The surface this binder covers is a patchwork of loops, short strands and helices on a CopG family ribbon-helix-helix protein from a Chloroflexota bacterium. The binder is a helical miniprotein of 81 residues.

Target sequence: MTLRLQSTLKEALTRQATKEGLSQTGLAERYLEEAVRVADHPGIVFRGGPAGRRAAVVGGPDVWEIVEAFLAEKRNASAVARYLNLPNGLVRAAVDYYADHMDEIDAWIQRNQLLADEAEAAARRRHRVAGG

Starting binder: MSKLEEMVEELAEILEYNGILEDEEFEELMEKIKEVVDTDLKKAYELAQKLKEEMWAKGYSSGKHLDRLFFEIGEEIEKEA

In silico complex, binder last:
Amino acid sequence: MTLRLQSTLKEALTRQATKEGLSQTGLAERYLEEAVRVADHPGIVFRGGPAGRRAAVVGGPDVWEIVEAFLAEKRNASAVARYLNLPNGLVRAAVDYYADHMDEIDAWIQRNQLLADEAEAAARRRHRVAGG
Amino acid sequence: MSKLEEMVEELAEILEYNGILEDEEFEELMEKIKEVVDTDLKKAYELAQKLKEEMWAKGYSSGKHLDRLFFEIGEEIEKEA
Repeated sequence: MTLRLQSTLKEALTRQATKEGLSQTGLAERYLEEAVRVADHPGIVFRGGPAGRRAAVVGGPDVWEIVEAFLAEKRNASAVARYLNLPNGLVRAAVDYYADHMDEIDAWIQRNQLLADEAEAAARRRHRVAGG
Repeated sequence: MSKLEEMVEELAEILEYNGILEDEEFEELMEKIKEVVDTDLKKAYELAQKLKEEMWAKGYSSGKHLDRLFFEIGEEIEKEA
């Protein structure tokens, strides 16, 4: 599939790709994939940040965080909504996204589980040394 | 030191380890929480929720351990209210 873009759109895409350190084609492909996923999953957005670009619910946490809690709460969406203080609809949106993108979300959970364990252990060692 | 004060100190330690307190906004929110945690429980709760929401807005992940701490702080505040 080949797309012809208006010159102003191509120029805007090139500027944004330069800002993010991506090729023009790479950024365009990401934008299209994200737009399709958002259309399929109302309530899901994609955002960047220190952890990298990933799926999140509008106004709330990453999908992987919600799914991790969902699995820990024996797949009880209402319990997760109370635990995270989120609308039930957004928890269901995250779970529905997970059903379509399990490998992606499972990888995020595994990666962040390792990082979180290391951070907690370090904080507890510092607390013990500081006399607490 | 109360159970709630211990939870708030643990929160600060995890946020510092993850570099989140390098952001002045989060440092200020964390300090305000510490100031009020033993005198104004309603304010402490509001500030902790604001800190959590700002973390999400700026693209930080809270993760399992921070989510647990935020929840447990809220539960402990409700017990004391």

Every structure and outcome here is a computed prediction, not a measurement. Each design makes its replacements in the best design so far, and residues are the binder's unless marked as the target's.

## Design 1: Y17F

Would Y17F be preferred over the starting design for engaging the target? No, neither is predicted to bind better. Tyr17, in the first helix, rests against target Ala119, Ala122 and Arg126. Phenylalanine keeps only the Ala119 contact, which suggests the hydroxyl is dispensable while a ring remains. Tyr17 stays.

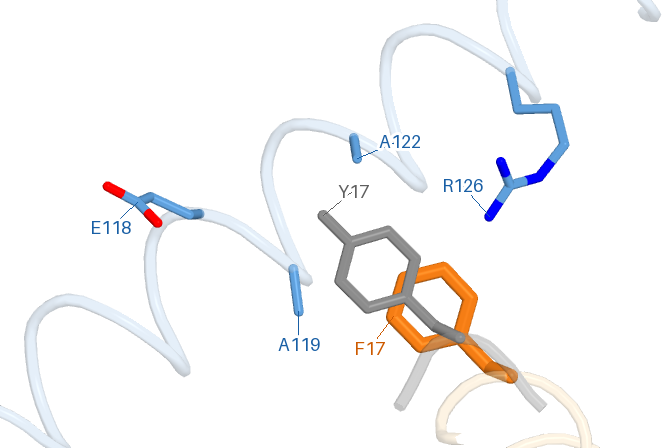
Y17F, with the old side chain gray, the new one orange, and target Glu118, Ala119, Ala122 and Arg126 blue. In every panel, a dashed line is a polar contact in that particular model; the discussion ignores those that don't recur across predictions.

## Design 2: N18D

Is N18D predicted to bind more strongly? No, it appears comparable. Asn18 only grazes target Ala119, and aspartate has no lasting contact. Neighboring Tyr17 gains a hydrogen bond to target Arg126 without evident benefit, so the replacement is dropped.

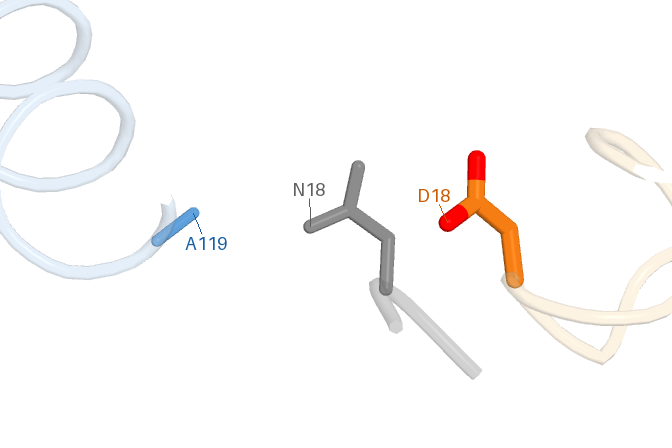
N18D beside target Ala119.

## Design 3: K64E and D67E

How do K64E and D67E look for binding? Poor: predicted binding deteriorates. In the fourth helix, Lys64 brushes target Glu68, Tyr83 and Gln113, while Asp67 lies against target Tyr83 and Leu84, near the like charge of target Glu65. The variant cannot be placed reliably. More negative charge probably suits this acidic patch badly, though neither replacement is tested alone.

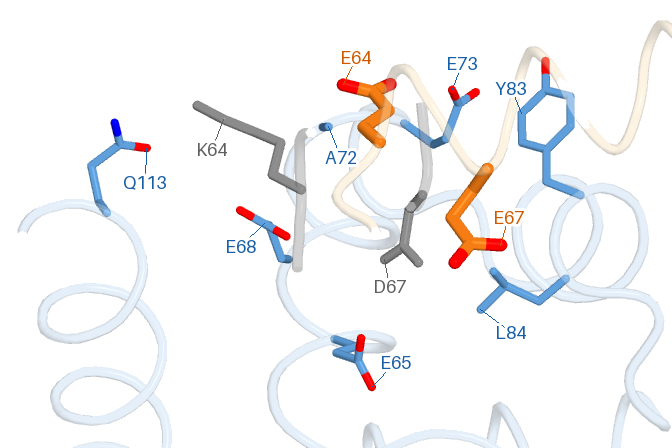
K64E and D67E among target residues including Glu65, Glu68, Tyr83 and Leu84.

## Design 4: G59W

Would G59W be favored over the starting design? No, the start is predicted to bind better. Gly59, in the loop between the third and fourth helices, hydrogen bonds through its backbone to target Arg54. With tryptophan, no convincing complex emerges, perhaps because the turn needs glycine's small size or flexibility.

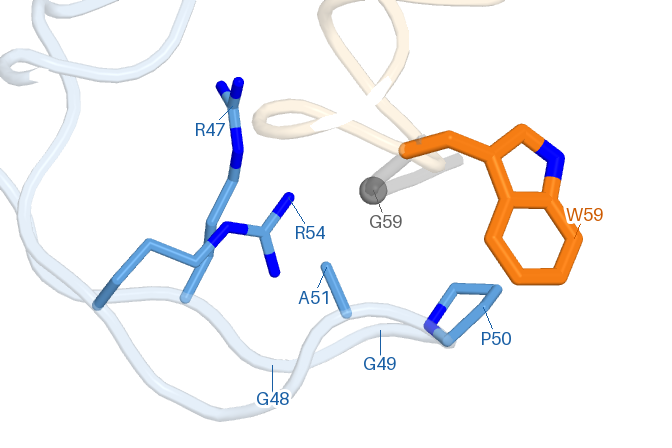
G59W laid onto the earlier pose, with target Arg47, Pro50, Ala51 and Arg54.

## Design 5: I14E and Y60K

Are I14E and Y60K expected to strengthen binding? No, it appears weaker. Ile14 in the first helix lightly touches target Ala123, and Tyr60 in the loop leans on target Pro50. With both charged, the binder's placement is uncertain. Aromatic rings pair well with proline, so that loss may matter, but either replacement could be responsible.

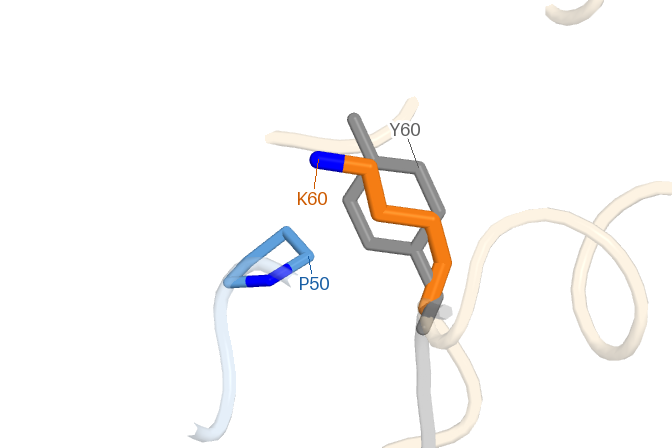
Y60K laid onto the earlier pose, next to target Pro50.

## Design 6: S62H

What does S62H do for predicted binding? It weakens it. Ser62, in the loop, hydrogen bonds to target Glu65 through both backbone and side chain. Histidine yields no dependable pose; its ring probably cannot reproduce that compact hold on the carboxylate.

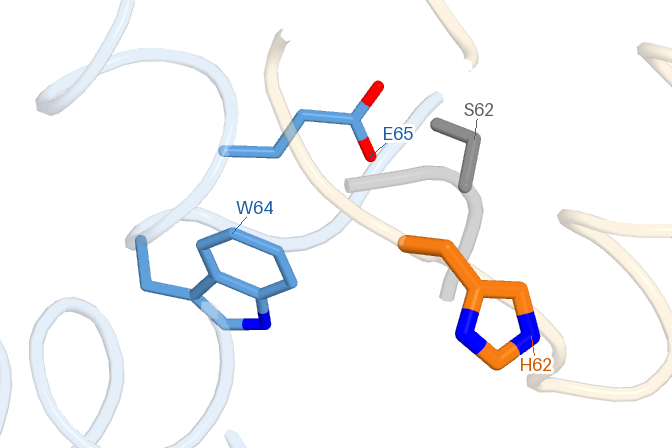
S62H with target Trp64 and Glu65.

## Design 7: F71V

Would F71V engage the target better than the start? No, the prediction favors the start. Phe71, in the fourth helix, sits against target Tyr83. Valine leaves the docking unresolved, plausibly because it is too short to replace that aromatic contact and less suited to a helix.

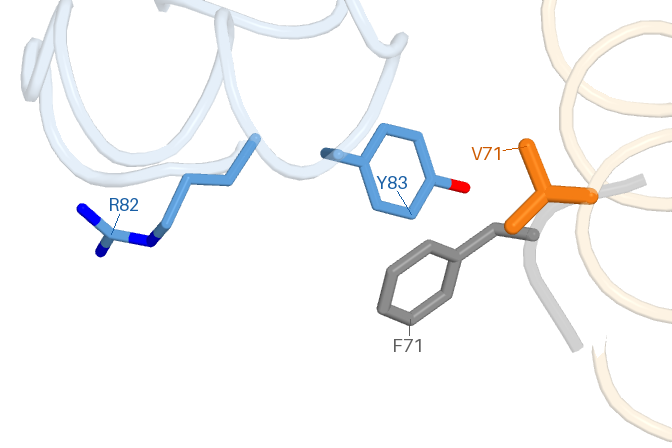
F71V with target Arg82 and Tyr83.

## Design 8: E53K

Is E53K predicted to bind more strongly? Yes, it appears to. Neither glutamate nor lysine at this third-helix position keeps a contact with the target, so contacts do not explain the gain. A less negative binder might suit the target's acidic patches. This becomes the best design so far.

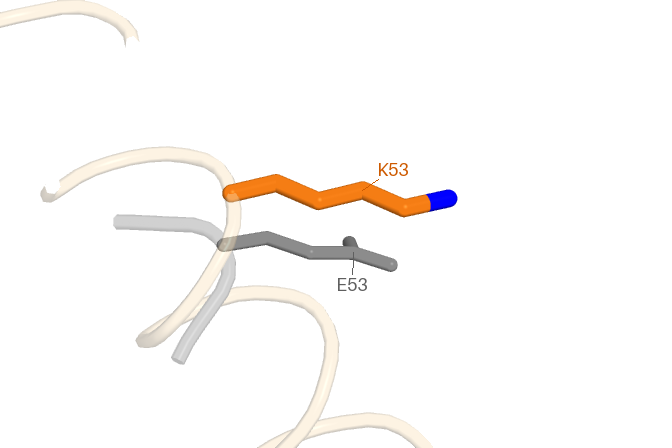
E53K, with no target residue close enough to draw.

## Design 9: G59N

How does G59N look for binding? Unfavorable: it is predicted to be weaker than the best design so far. Asparagine keeps the backbone bond to target Arg54 and adds packing and hydrogen bonds with target Arg47 and Gly48. The extra contacts do not pay off, possibly because a side chain strains this turn.

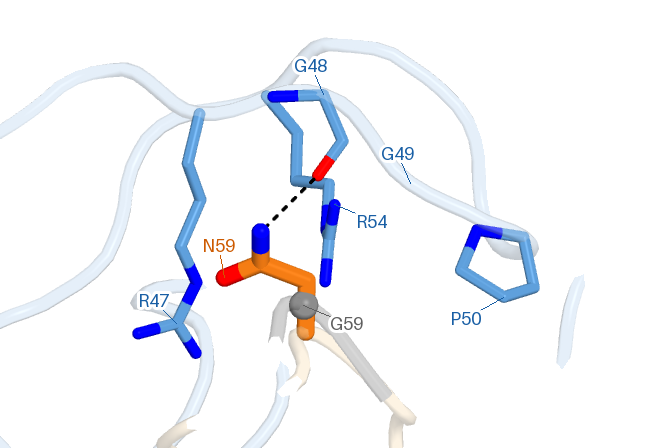
G59N with target Arg47, Gly48 and Arg54.

## Design 10: F71R

Would F71R be preferred over the best design so far? No, its modelled binding is far worse. Phe71 here touches target Arg82 as well as Tyr83. Arginine gives no trustworthy pose, likely because it removes the ring and brings positive charge near target Arg82.

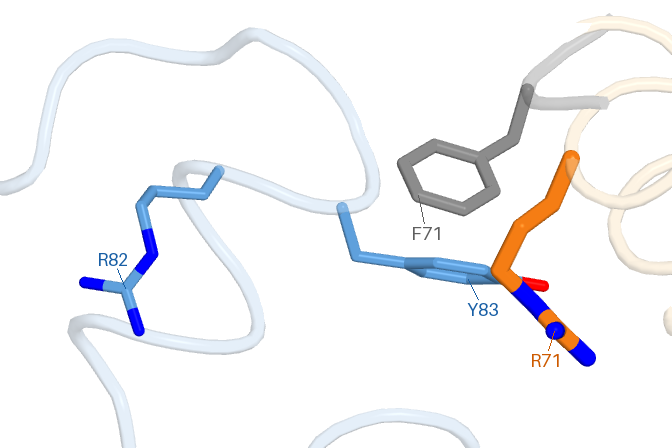
F71R with target Arg82 and Tyr83.

## Design 11: S62Y

Is S62Y expected to bind more tightly? No, it appears far weaker. Serine's paired bonds to target Glu65 give way to an uncertain complex. Tyrosine also has a hydroxyl, but presumably holds it much too far from the backbone.

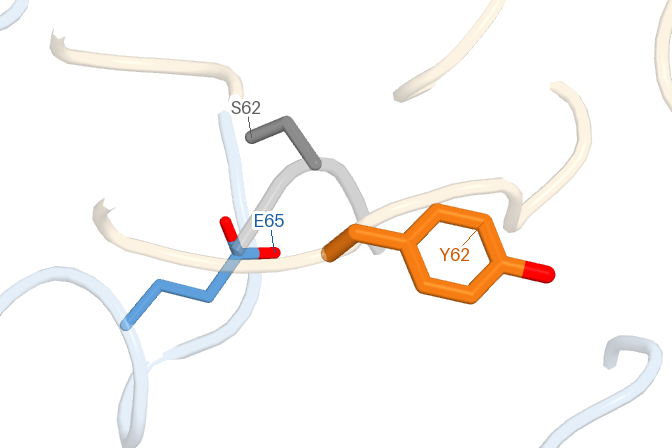
S62Y laid onto the earlier pose, beside target Glu65.

## Design 12: K52M

How does K52M look for binding? Promising: predicted binding improves. Lys52, in the third helix, hydrogen bonds to the backbone of target Leu84, whereas methionine makes no persistent contact.

The gain may come from shifts elsewhere. Binder Gly59 adds a backbone bond with target Ala51, Lys64 forms a salt bridge with target Glu120, and Trp56 meets the target's own Gly59. In exchange, Gln49 loses its bond to target Asn85, and Trp56 loses a backbone bond to target Arg47 and contact with target Leu86. K52M is carried forward with E53K.

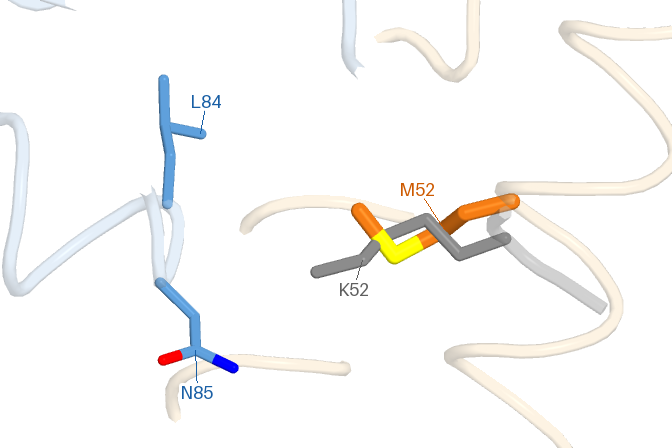
K52M with target Leu84 and Asn85.

## Design 13: E27K and H65I

Would E27K with H65I beat the best design so far? No, the pair is predicted to bind far worse. Position 27, in the second helix, has no stable target contact either way. His65, in the fourth, touches and hydrogen bonds to target Glu120; isoleucine does neither, and the Lys64 salt bridge and Gly59's bond to target Ala51 also disappear. H65I is the likelier cause, though it is not isolated.

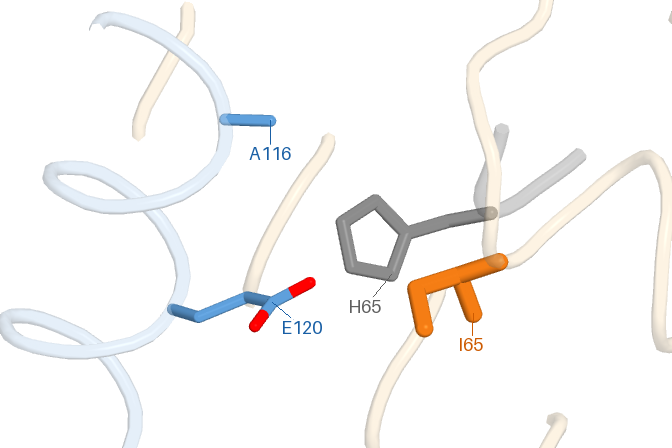
H65I with target Ala116 and Glu120.

## Design 14: K32Q and S62T

Are K32Q and S62T predicted to strengthen binding? No, it appears much weaker. Position 32, in the second helix, stays off the interface, and Thr62 still bonds to target Glu65. However, despite some new contacts, Ile14 loses target Ala119 and Glu120, and Tyr17 loses target Ala122. Threonine's extra methyl may shift the binder, although K32Q could contribute.

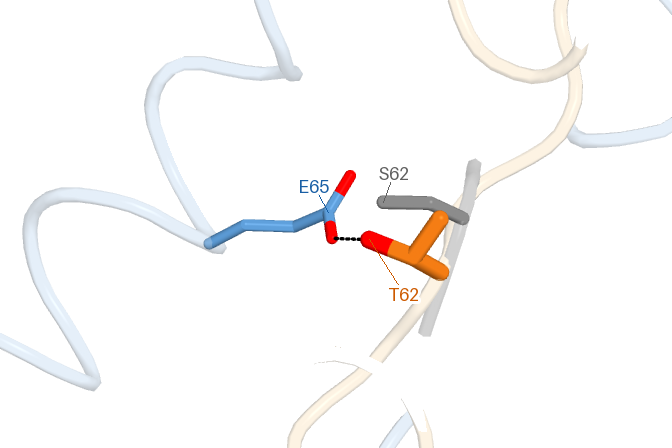
S62T beside target Glu65.

## Design 15: L47V and D67H

How do L47V and D67H fare? Very well: computed binding improves greatly. Position 47, in the third helix, has no regular target contact before or after. His67 keeps aspartate's contact with target Leu84 and settles against target Glu65, where two negative charges previously met. Relieving that repulsion is the likely benefit, even as Glu75 loses its salt bridge with target Arg82, but L47V may share the credit. Both are carried forward.

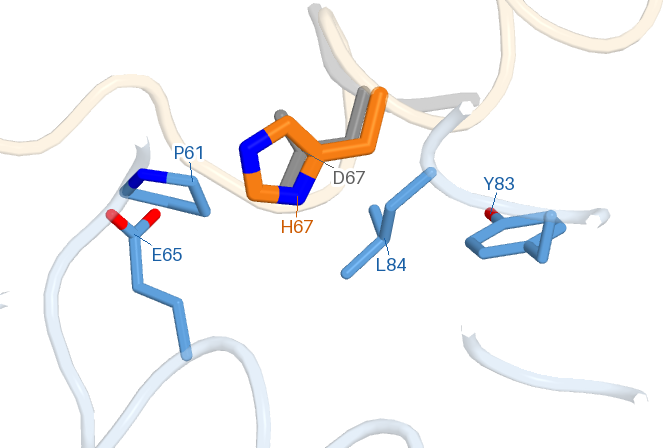
D67H with target Pro61, Glu65, Tyr83 and Leu84.

## Design 16: S62R

Would S62R be favored over the best design so far? No, it is predicted to bind far worse. In place of serine's close bonding to target Glu65, there is no credible pose. Arginine offers the complementary charge but is probably too large.

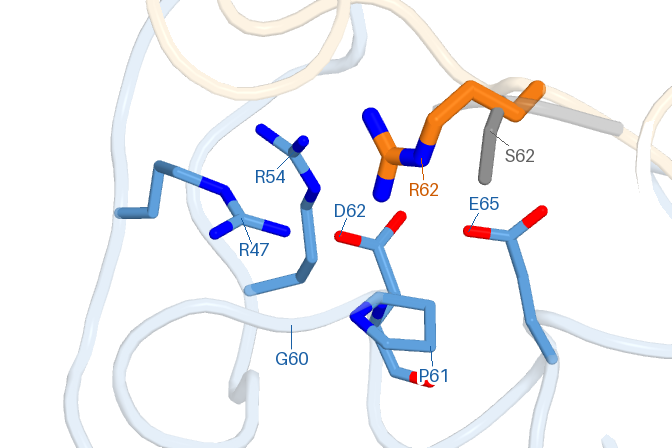
S62R laid onto the earlier pose, with target Arg47, Arg54, Asp62 and Glu65.

## Design 17: K58R and H67N

Is the K58R and H67N variant expected to bind more strongly? No, it appears weaker. At the end of the third helix, Lys58 skims target Gly49 and Pro50, and arginine only the latter. Asn67 hydrogen bonds to target Glu65 and touches target Tyr83 and Leu84, and the Glu75 salt bridge returns. Histidine's ring may fill this spot better, but the contacts give no clear explanation and the replacements are not separated.

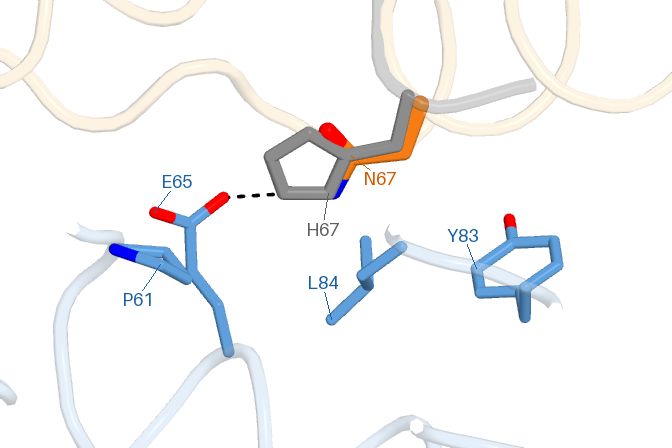
H67N with target Pro61, Glu65, Tyr83 and Leu84.

## Design 18: G59F

How does G59F look for binding? Very poor: predicted binding falls sharply. Glycine's backbone now bonds to both target Ala51 and Arg54, while phenylalanine leaves no well-defined complex. Again, this close approach seems to leave little room for a side chain.

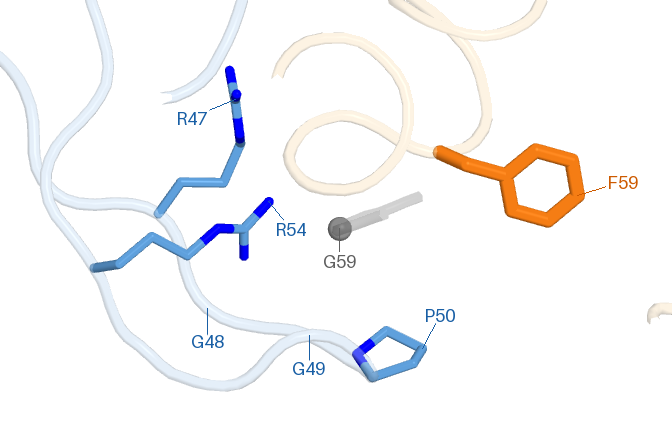
G59F laid onto the earlier pose, with target Arg47, Gly48, Pro50 and Arg54.

## Design 19: Y17R and W56L

Would Y17R with W56L be preferred for engaging the target? No, the best design so far is predicted to bind far better. Tyr17 covers target Glu118, Ala119 and Ala122, and Trp56, in the third helix, spans target Arg47, Gly59, Gly60 and Pro61. Without these rings, the binder finds no reliable position. Broad, flat side chains probably suit such shallow surfaces, though the two losses cannot be told apart.

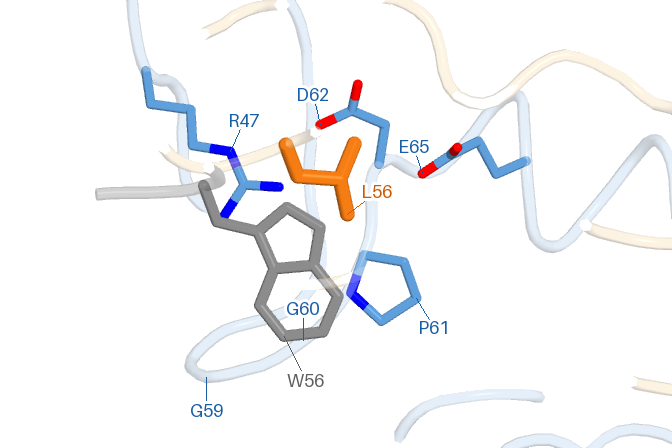
W56L with target Arg47, Gly59, Gly60 and Pro61.

## What this target wants

The best design overall is design 15, carrying L47V, K52M, E53K and D67H. It has a confidently modelled interface and is predicted to bind far better than the start.

Final binder: MSKLEEMVEELAEILEYNGILEDEEFEELMEKIKEVVDTDLKKAYEVAQKLMKEMWAKGYSSGKHLHRLFFEIGEEIEKEA

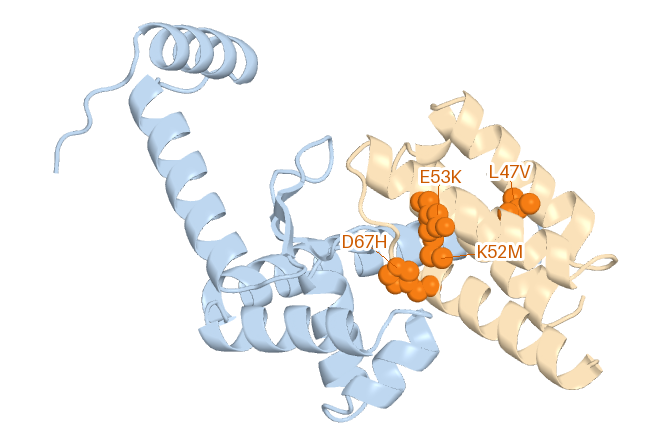
The final complex, with the target pale blue, the binder pale orange and the changed side chains as orange spheres.

The predictions favor a closely fitting loop: glycine at 59 against target Ala51 and Arg54, Tyr60 on target Pro50, Ser61 bonded to target Asp62, and Ser62 and Gly63 holding target Glu65. Around it, they favor aromatic rings, most clearly Phe71 on target Tyr83, and probably Trp56 and tyrosine or phenylalanine at 17.

The target's acidic residues appear best met by Lys64 and His65 at target Glu120, and by histidine at 67 beside target Glu65. Met52 and Lys53 are favored despite lacking steady contacts of their own.

The predictions argue against enlarging Gly59 or Ser62, removing the interface rings, or placing acidic side chains near the target's glutamates. Extra hydrogen bonds alone do not ensure stronger predicted binding.